The target is a ferrous iron transporter FeoA-like domain-containing protein from unclassified Bacillota.

Target sequence: MEKRRMGLDALRPGEYGVLREILMPGEAKARMEELGLLPETELSCLYRAPHASPAAYAVGGAVFALRKKDAAQIVVEAVR

Starting nanobody, numbered sequentially along the chain: QVQLVESGGGSVQPGESLRLSCQASGRTVSDMVMAWYRQAPGKQRELVARIFGNGNTRYGDSAWGRFTISRDNTRNTVYLQMTSLNVEDTAVYYCNGITIELGDELTIDQYWGRGTQVTVSS

This is the structural model for those sequences.
């Protein structure tokens, strides 16, 4: 499968990727890590509102919403 | 209140097939993102298959090519057809449903079944 790096905001519903890096600093990064957003974890996009904001994502059994500006700071390697 | 009830688990030999069912109540399965997860002893719960409201599907790496998720809206039921089972497929299989609604903000609710045991042994 072809792999490419992108912001999480670029995943469409039904697509998935492997988390590579969180660019958010400090407490925001810590909150993402508490949701299970750790390097090498798989993320799926479940829903994407018009203009890609907000969107819903799944990590393991956890589901959460992010605005586009926040999702763009999470780097994933898309797998499909 | 949404409720999800799994059935169809059991003991089989390697190479055999099994079909799991998840009957939903309180919400139409086509209005949810439905999925099957599994958890083997000592391992983390992992995605097996997901079906979106529009019918698109996604499979976990261990299930790809062998398992099929489908749904029957008339029976309000989601299925997991498992073929070519092997010992590594032994786990508790959980039905999962997610509702997502856009209002002033995004509202997400998640529902889990109690699980059904699948055991593959010779």
């Amino acid at each position: 499968m072809e792999k490419r790096r992108m912001g999480l905001d670029a995943l469409r519903p039904g697509e998935y990727g492997v988390l590579r890096e969180i660019l958010m600093p400090g407490e925001a990064k810590a909150r993402m890590e508490e949701l299970g957003l750790l390097p090498e974890t798989e993320l799926s996009c479940l829903y994407r509102a018009p203009h890609a904001s907000p969107a819903a994502y799944a990590v393991g059994g956890a589901v959460f919403a992010l605005r586009k500006k926040d999702a763009a700071q999470i780097v994933v390697e898309a797998v499909r | 209140q949404v409720q999800l009830v799994e059935s169809g688990g059991g003991s089989v030999q390697p190479g055999e097939s099994l079909r799991l069912s998840c009957q939903a109540s309180g919400r139409t399965v086509s209005d949810m993102v439905m999925a099957w997860y599994r958890q083997a002893p000592g391992k983390q719960r992992e995605l097996v298959a997901r079906i979106f409201g529009n019918g698109n599907t996604r499979y976990g790496d261990s299930a790809w090519g062998r398992f099929t998720i489908s749904r029957d809206n008339t029976r309000n039921t989601v299925y997991l057809q498992m073929t070519s089972l092997n010992v590594e497929d032994t786990a508790v299989y959980y039905c999962n449903g997610i509702t997502i609604e856009l209002g002033d903000e995004l509202t997400i609710d998640q529902y889990w079944g109690r699980g059904t045991q699948v055991t593959v042994s010779s």

All structures and effects on binding described here come from computational prediction, not from laboratory measurement.

Step 1. The binder's L106, in CDR3, rests against the target's Y47, P54, A55, A56 and A65. How does L106Q compare with the parent, the best design so far?

Prediction: It ranks far lower, and no reliable binding pose emerges. A polar amide probably suits this largely nonpolar patch poorly.

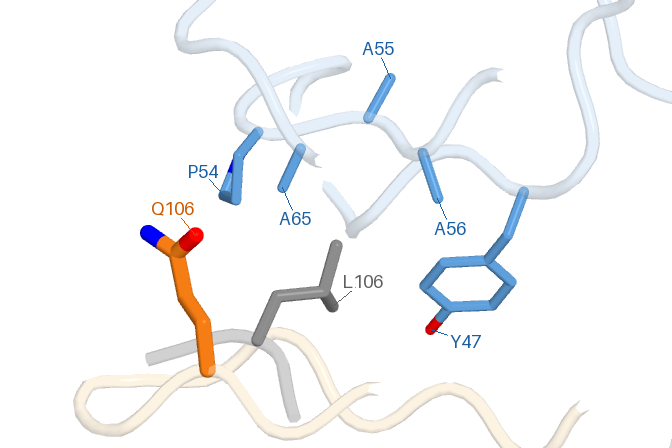
L106Q beside target Y47, P54, A55, A56 and A65, with the old side chain gray, the new one orange and target residues blue. Throughout, dashed lines are the polar contacts of just the one model drawn; the text counts only contacts that most of the models share.

Step 2. In CDR2, the binder's R50 lies against target L46. What does R50K do?

Prediction: Computed binding goes down sharply, and the model cannot place the binder with confidence. Lysine keeps the charge, so arginine's reach or flat guanidinium group may be what matters.

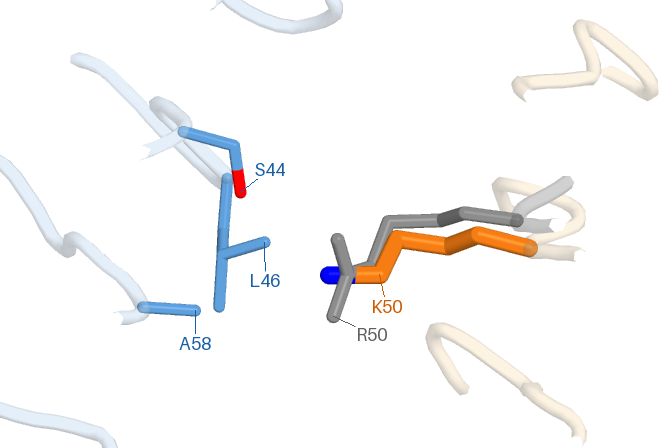
R50K near target S44, L46 and A58.

Step 3. The binder's I108, in CDR3, covers target V63, F64 and A65. How does I108S fare?

Prediction: The replacement is strongly deleterious and leaves the pose uncertain. Small, polar serine presumably cannot cover this stretch of strand as isoleucine does.

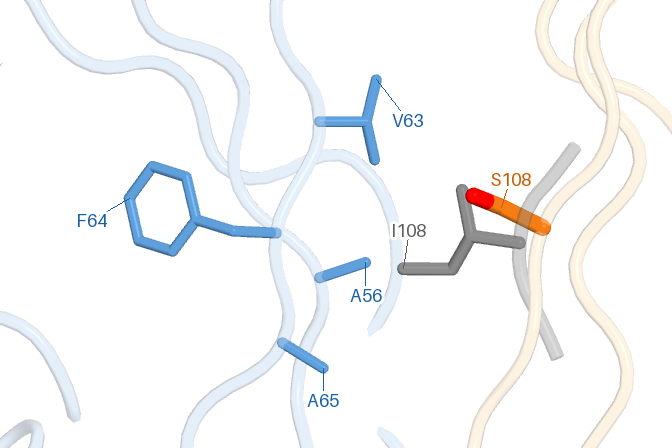
I108S with target A56, V63, F64 and A65.

Step 4. With the parent's I108 still against target V63, F64 and A65, what happens with I108T?

Prediction: It ranks lower, again without a dependable pose, though the loss is smaller than with serine. Threonine's branch and methyl group may preserve some of isoleucine's shape, but it is still shorter and more polar.

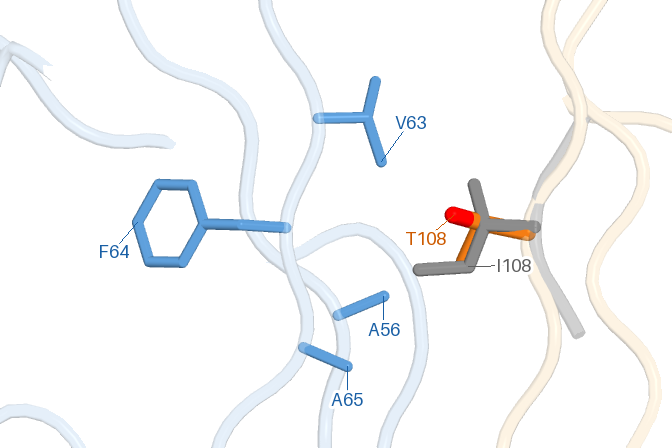
I108T with target A56, V63, F64 and A65.

Step 5. What follows from R50Q, an uncharged replacement for the binder arginine that leans on target L46?

Prediction: The variant is expected to bind more weakly. Q50 only grazes target S44 and L46, while binder R58 gains a hydrogen bond to S44. Both replacements suggest that arginine's length and shape help here, though the contacts do not explain why lysine does worse than glutamine.

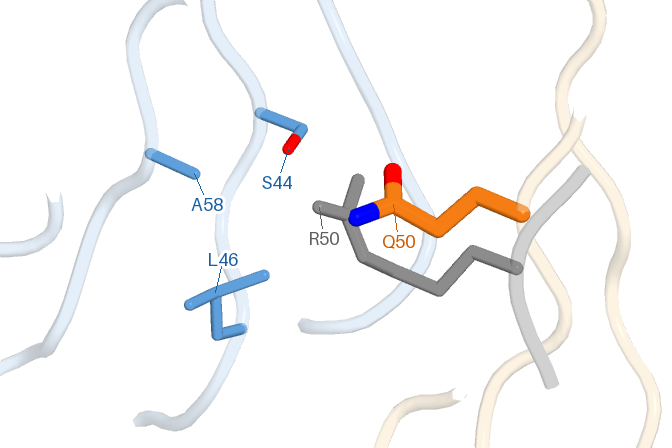
R50Q near target S44, L46 and A58.

Step 6. The binder's I98, in CDR3, touches target L46 and V63. What is the effect of I98V?

Prediction: It ranks higher and becomes the parent. V98 touches the same residues. Elsewhere, binder R50 and D61 gain hydrogen bonds to target S44 and Y16 respectively, and binder R58 loses its salt bridge to target E42. A smaller branched side chain may let the surfaces settle together more comfortably.

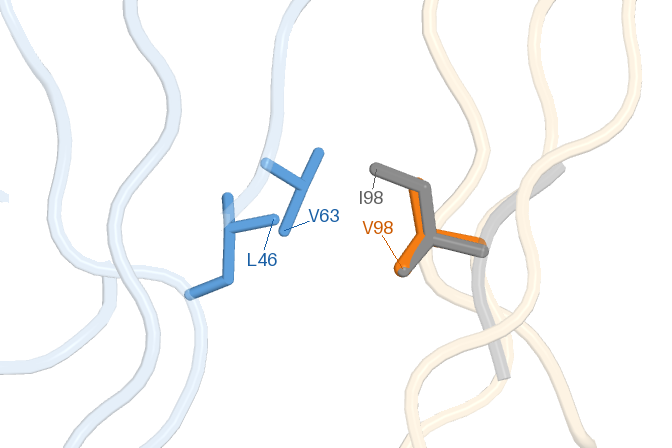
I98V against target L46 and V63.

Step 7. The parent now has V98 against target L46 and V63. How does V98M compare?

Prediction: It is far inferior by the score, with no trustworthy pose. Methionine is also nonpolar, but it is longer and unbranched, which suggests that this spot favors a compact side chain.

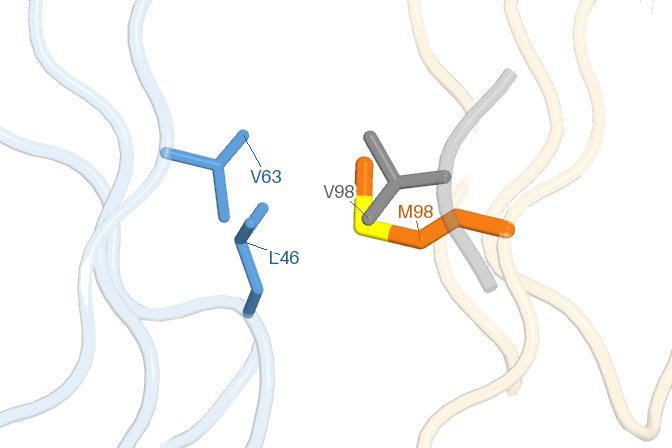
V98M against target L46 and V63.

Step 8. What does L106F do where the binder's leucine meets target Y47, P54, A55, A56 and A65?

Prediction: Computed binding goes down. F106 retains Y47, P54 and A65 but loses A55 and A56. Binder I108 trades target F64 for A56, and binder Q110 picks up target V63. Together with L106Q, this suggests that the patch needs leucine's shape as well as its nonpolar character.

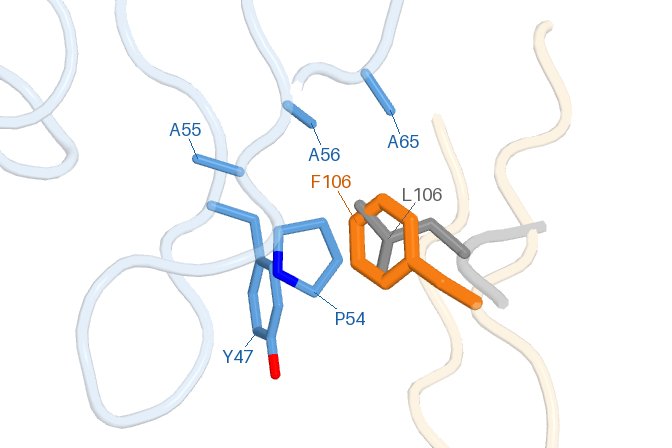
L106F beside target Y47, P54, A55, A56 and A65.

Step 9. In CDR3, the binder's I100 sits on target L46 and Y47. How does I100F fare?

Prediction: The replacement is beneficial and joins V98 in the parent. F100 keeps both contacts and reaches target A56, probably filling more nonpolar space. The salt bridge from binder R58 to target E42 returns, the hydrogen bonds gained in step 6 disappear, and binder V98 no longer touches target L46.

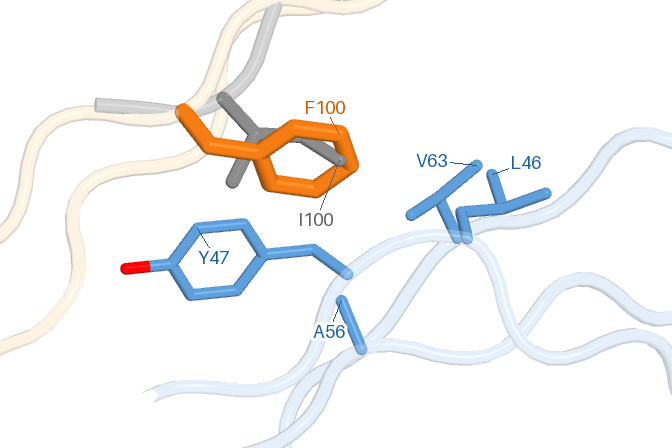
I100F among target L46, Y47, A56 and V63.

Step 10. The binder's I108 still lies along target V63, F64 and A65. What comes of I108R?

Prediction: It ranks far lower, and the model finds no convincing pose. Small polar residues and a long charged one all lose ground here, pointing to a need for nonpolar packing.

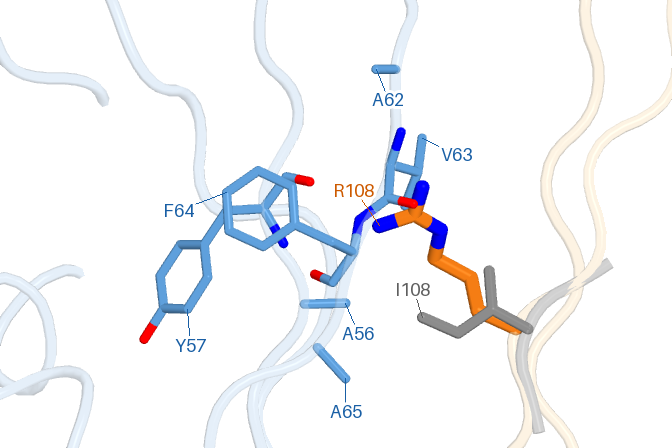
I108R laid onto the parent's pose, with target A56, Y57, A62, V63, F64 and A65.

Step 11. The binder's R58, in CDR2, touches target Y16 and forms a salt bridge with target E42. What does R58H do?

Prediction: The replacement is neutral, so the parent keeps R58. H58 stays against Y16 without the salt bridge, suggesting that the charge pair contributes little.

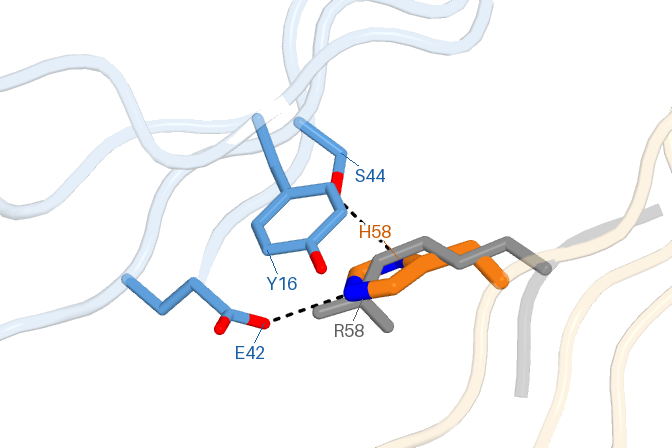
R58H near target Y16, E42 and S44.

Step 12. In the parent's CDR3, L102 contacts target A49 and P54. How does L102Y compare?

Prediction: It ranks about the same and is not carried forward. Y102 keeps those contacts and adds target P50, but the extra packing on this loop brings no evident gain.

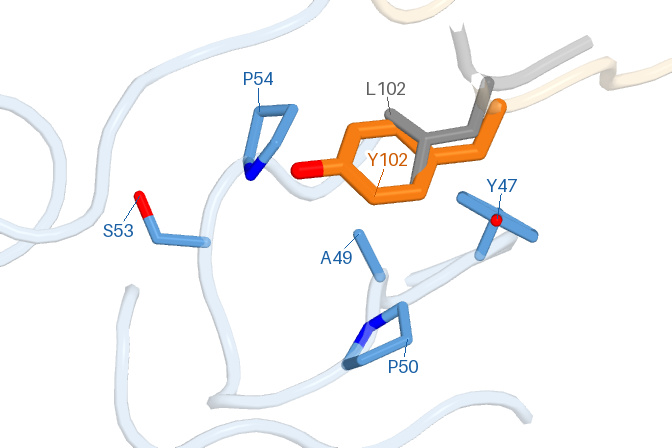
L102Y beside target Y47, A49, P50, S53 and P54.

Step 13. What about L102F, again replacing the binder leucine next to target A49 and P54?

Prediction: Computed binding is essentially unchanged, and L102 stays. Like tyrosine, F102 touches target A49, P50 and P54. The site seems to accept a ring, with or without a hydroxyl, and to reward neither.

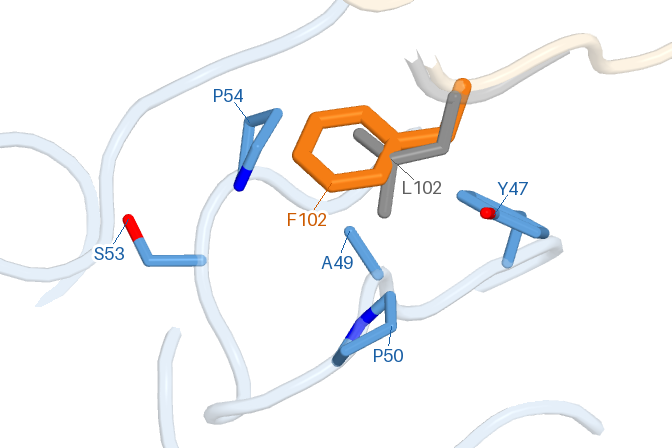
L102F beside target Y47, A49, P50, S53 and P54.

Step 14. The parent's F100 spans target L46, Y47 and A56. What is the effect of F100H?

Prediction: The variant is predicted to bind much more weakly. H100 keeps only Y47. Binder V98 shifts from target V63 to L46, while binder L106 and I108 gain target A55 and A56 respectively. A ring alone appears insufficient: histidine is smaller and more polar than phenylalanine, and even isoleucine reaches L46.

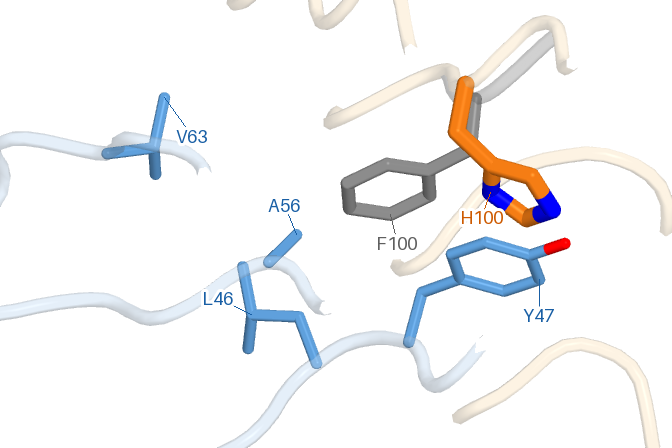
F100H among target L46, Y47, A56 and V63.

Step 15. Binder R58 rests on target Y16 and pairs with target E42. What happens when R58E reverses its charge?

Prediction: The ranking hardly moves, and the parent stands. E58 loses both contacts but hydrogen-bonds to target S44, as binder R50 now does too. These bonds may compensate, or the salt bridge may simply matter little.

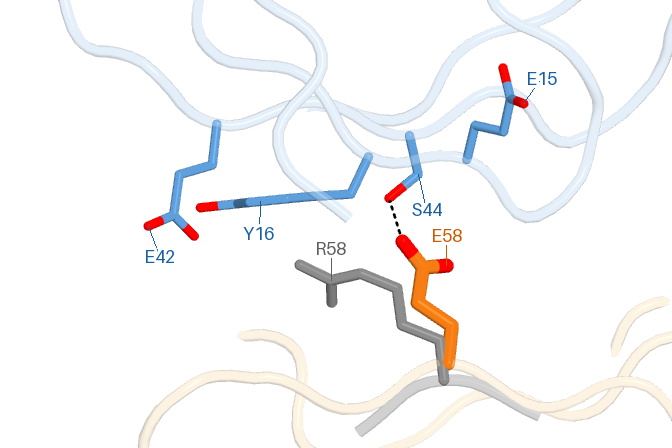
R58E near target E15, Y16, E42 and S44.

Step 16. How does R58S fare, shortening the binder side chain that reaches target Y16 and E42?

Prediction: It is neutral and is not kept. S58 merely brushes target G14, binder R50 gains a hydrogen bond to target S44, and binder L102 loses target A49. With such different residues ranking alike, position 58 looks permissive.

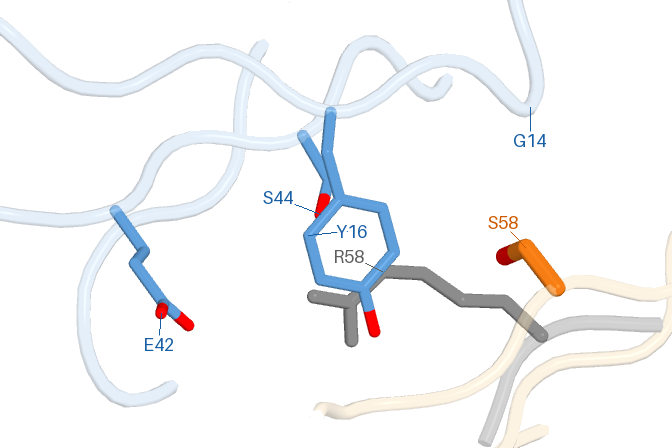
R58S near target G14, Y16, E42 and S44.

Step 17. The binder's Q110, in CDR3, hydrogen-bonds to the backbone of target G61. What does Q110N do?

Prediction: It is superior by the score and becomes the parent. N110 keeps that bond, and binder R58 gains one to target S44. The shorter amide may hold the backbone with less flexibility, though the contacts alone do not establish the cause.

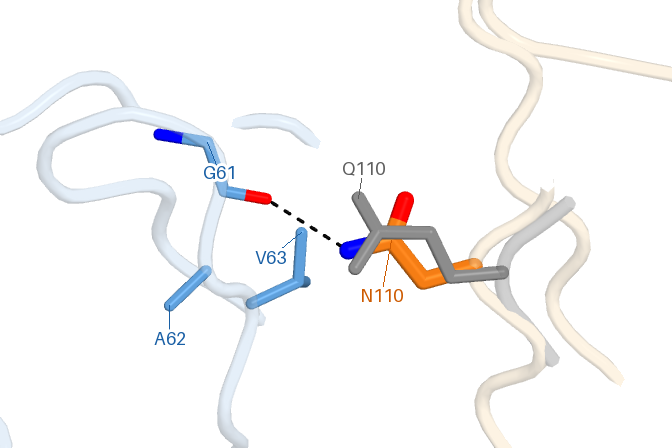
Q110N beside target G61, A62 and V63.

The best design overall is I98V/I100F/Q110N, which ranks far higher than the start and has a confidently predicted interface.

Final sequence: QVQLVESGGGSVQPGESLRLSCQASGRTVSDMVMAWYRQAPGKQRELVARIFGNGNTRYGDSAWGRFTISRDNTRNTVYLQMTSLNVEDTAVYYCNGVTFELGDELTIDNYWGRGTQVTVSS

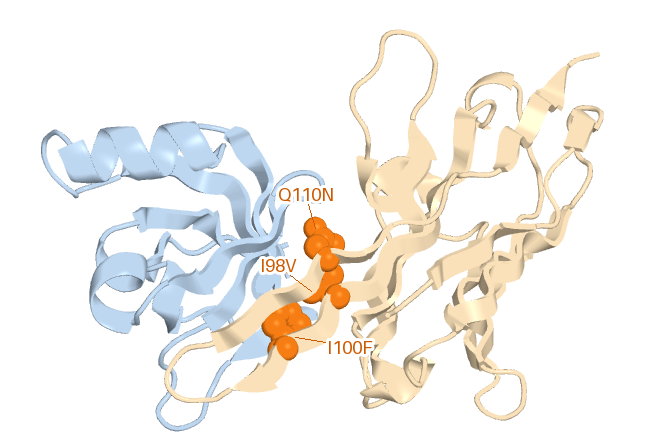
The whole final complex, with the target pale blue, the binder pale orange and the side chains that differ from the start as orange spheres.

The predictions favor a binder whose CDR3 lays well-fitted nonpolar side chains over target L46, Y47, P54, A56 and V63 to A65. That means a compact valine at binder position 98, phenylalanine at 100, leucine at 106 and isoleucine at 108. Outside this core, they favor arginine at binder position 50, against target L46, and asparagine at 110, bonded to the backbone of target G61. Binder F52 also touches target P13, G14 and L46, and framework Y37 and W112 flank target G61, but their importance is untested.

Binder positions 58 and 102 tolerate the replacements tried, so neither the salt bridge to target E42 nor extra contact with target P50 appears to be a priority. The predictions argue against polar or charged residues at binder positions 100, 106 and 108, methionine at 98, phenylalanine at 106, and lysine or glutamine at 50.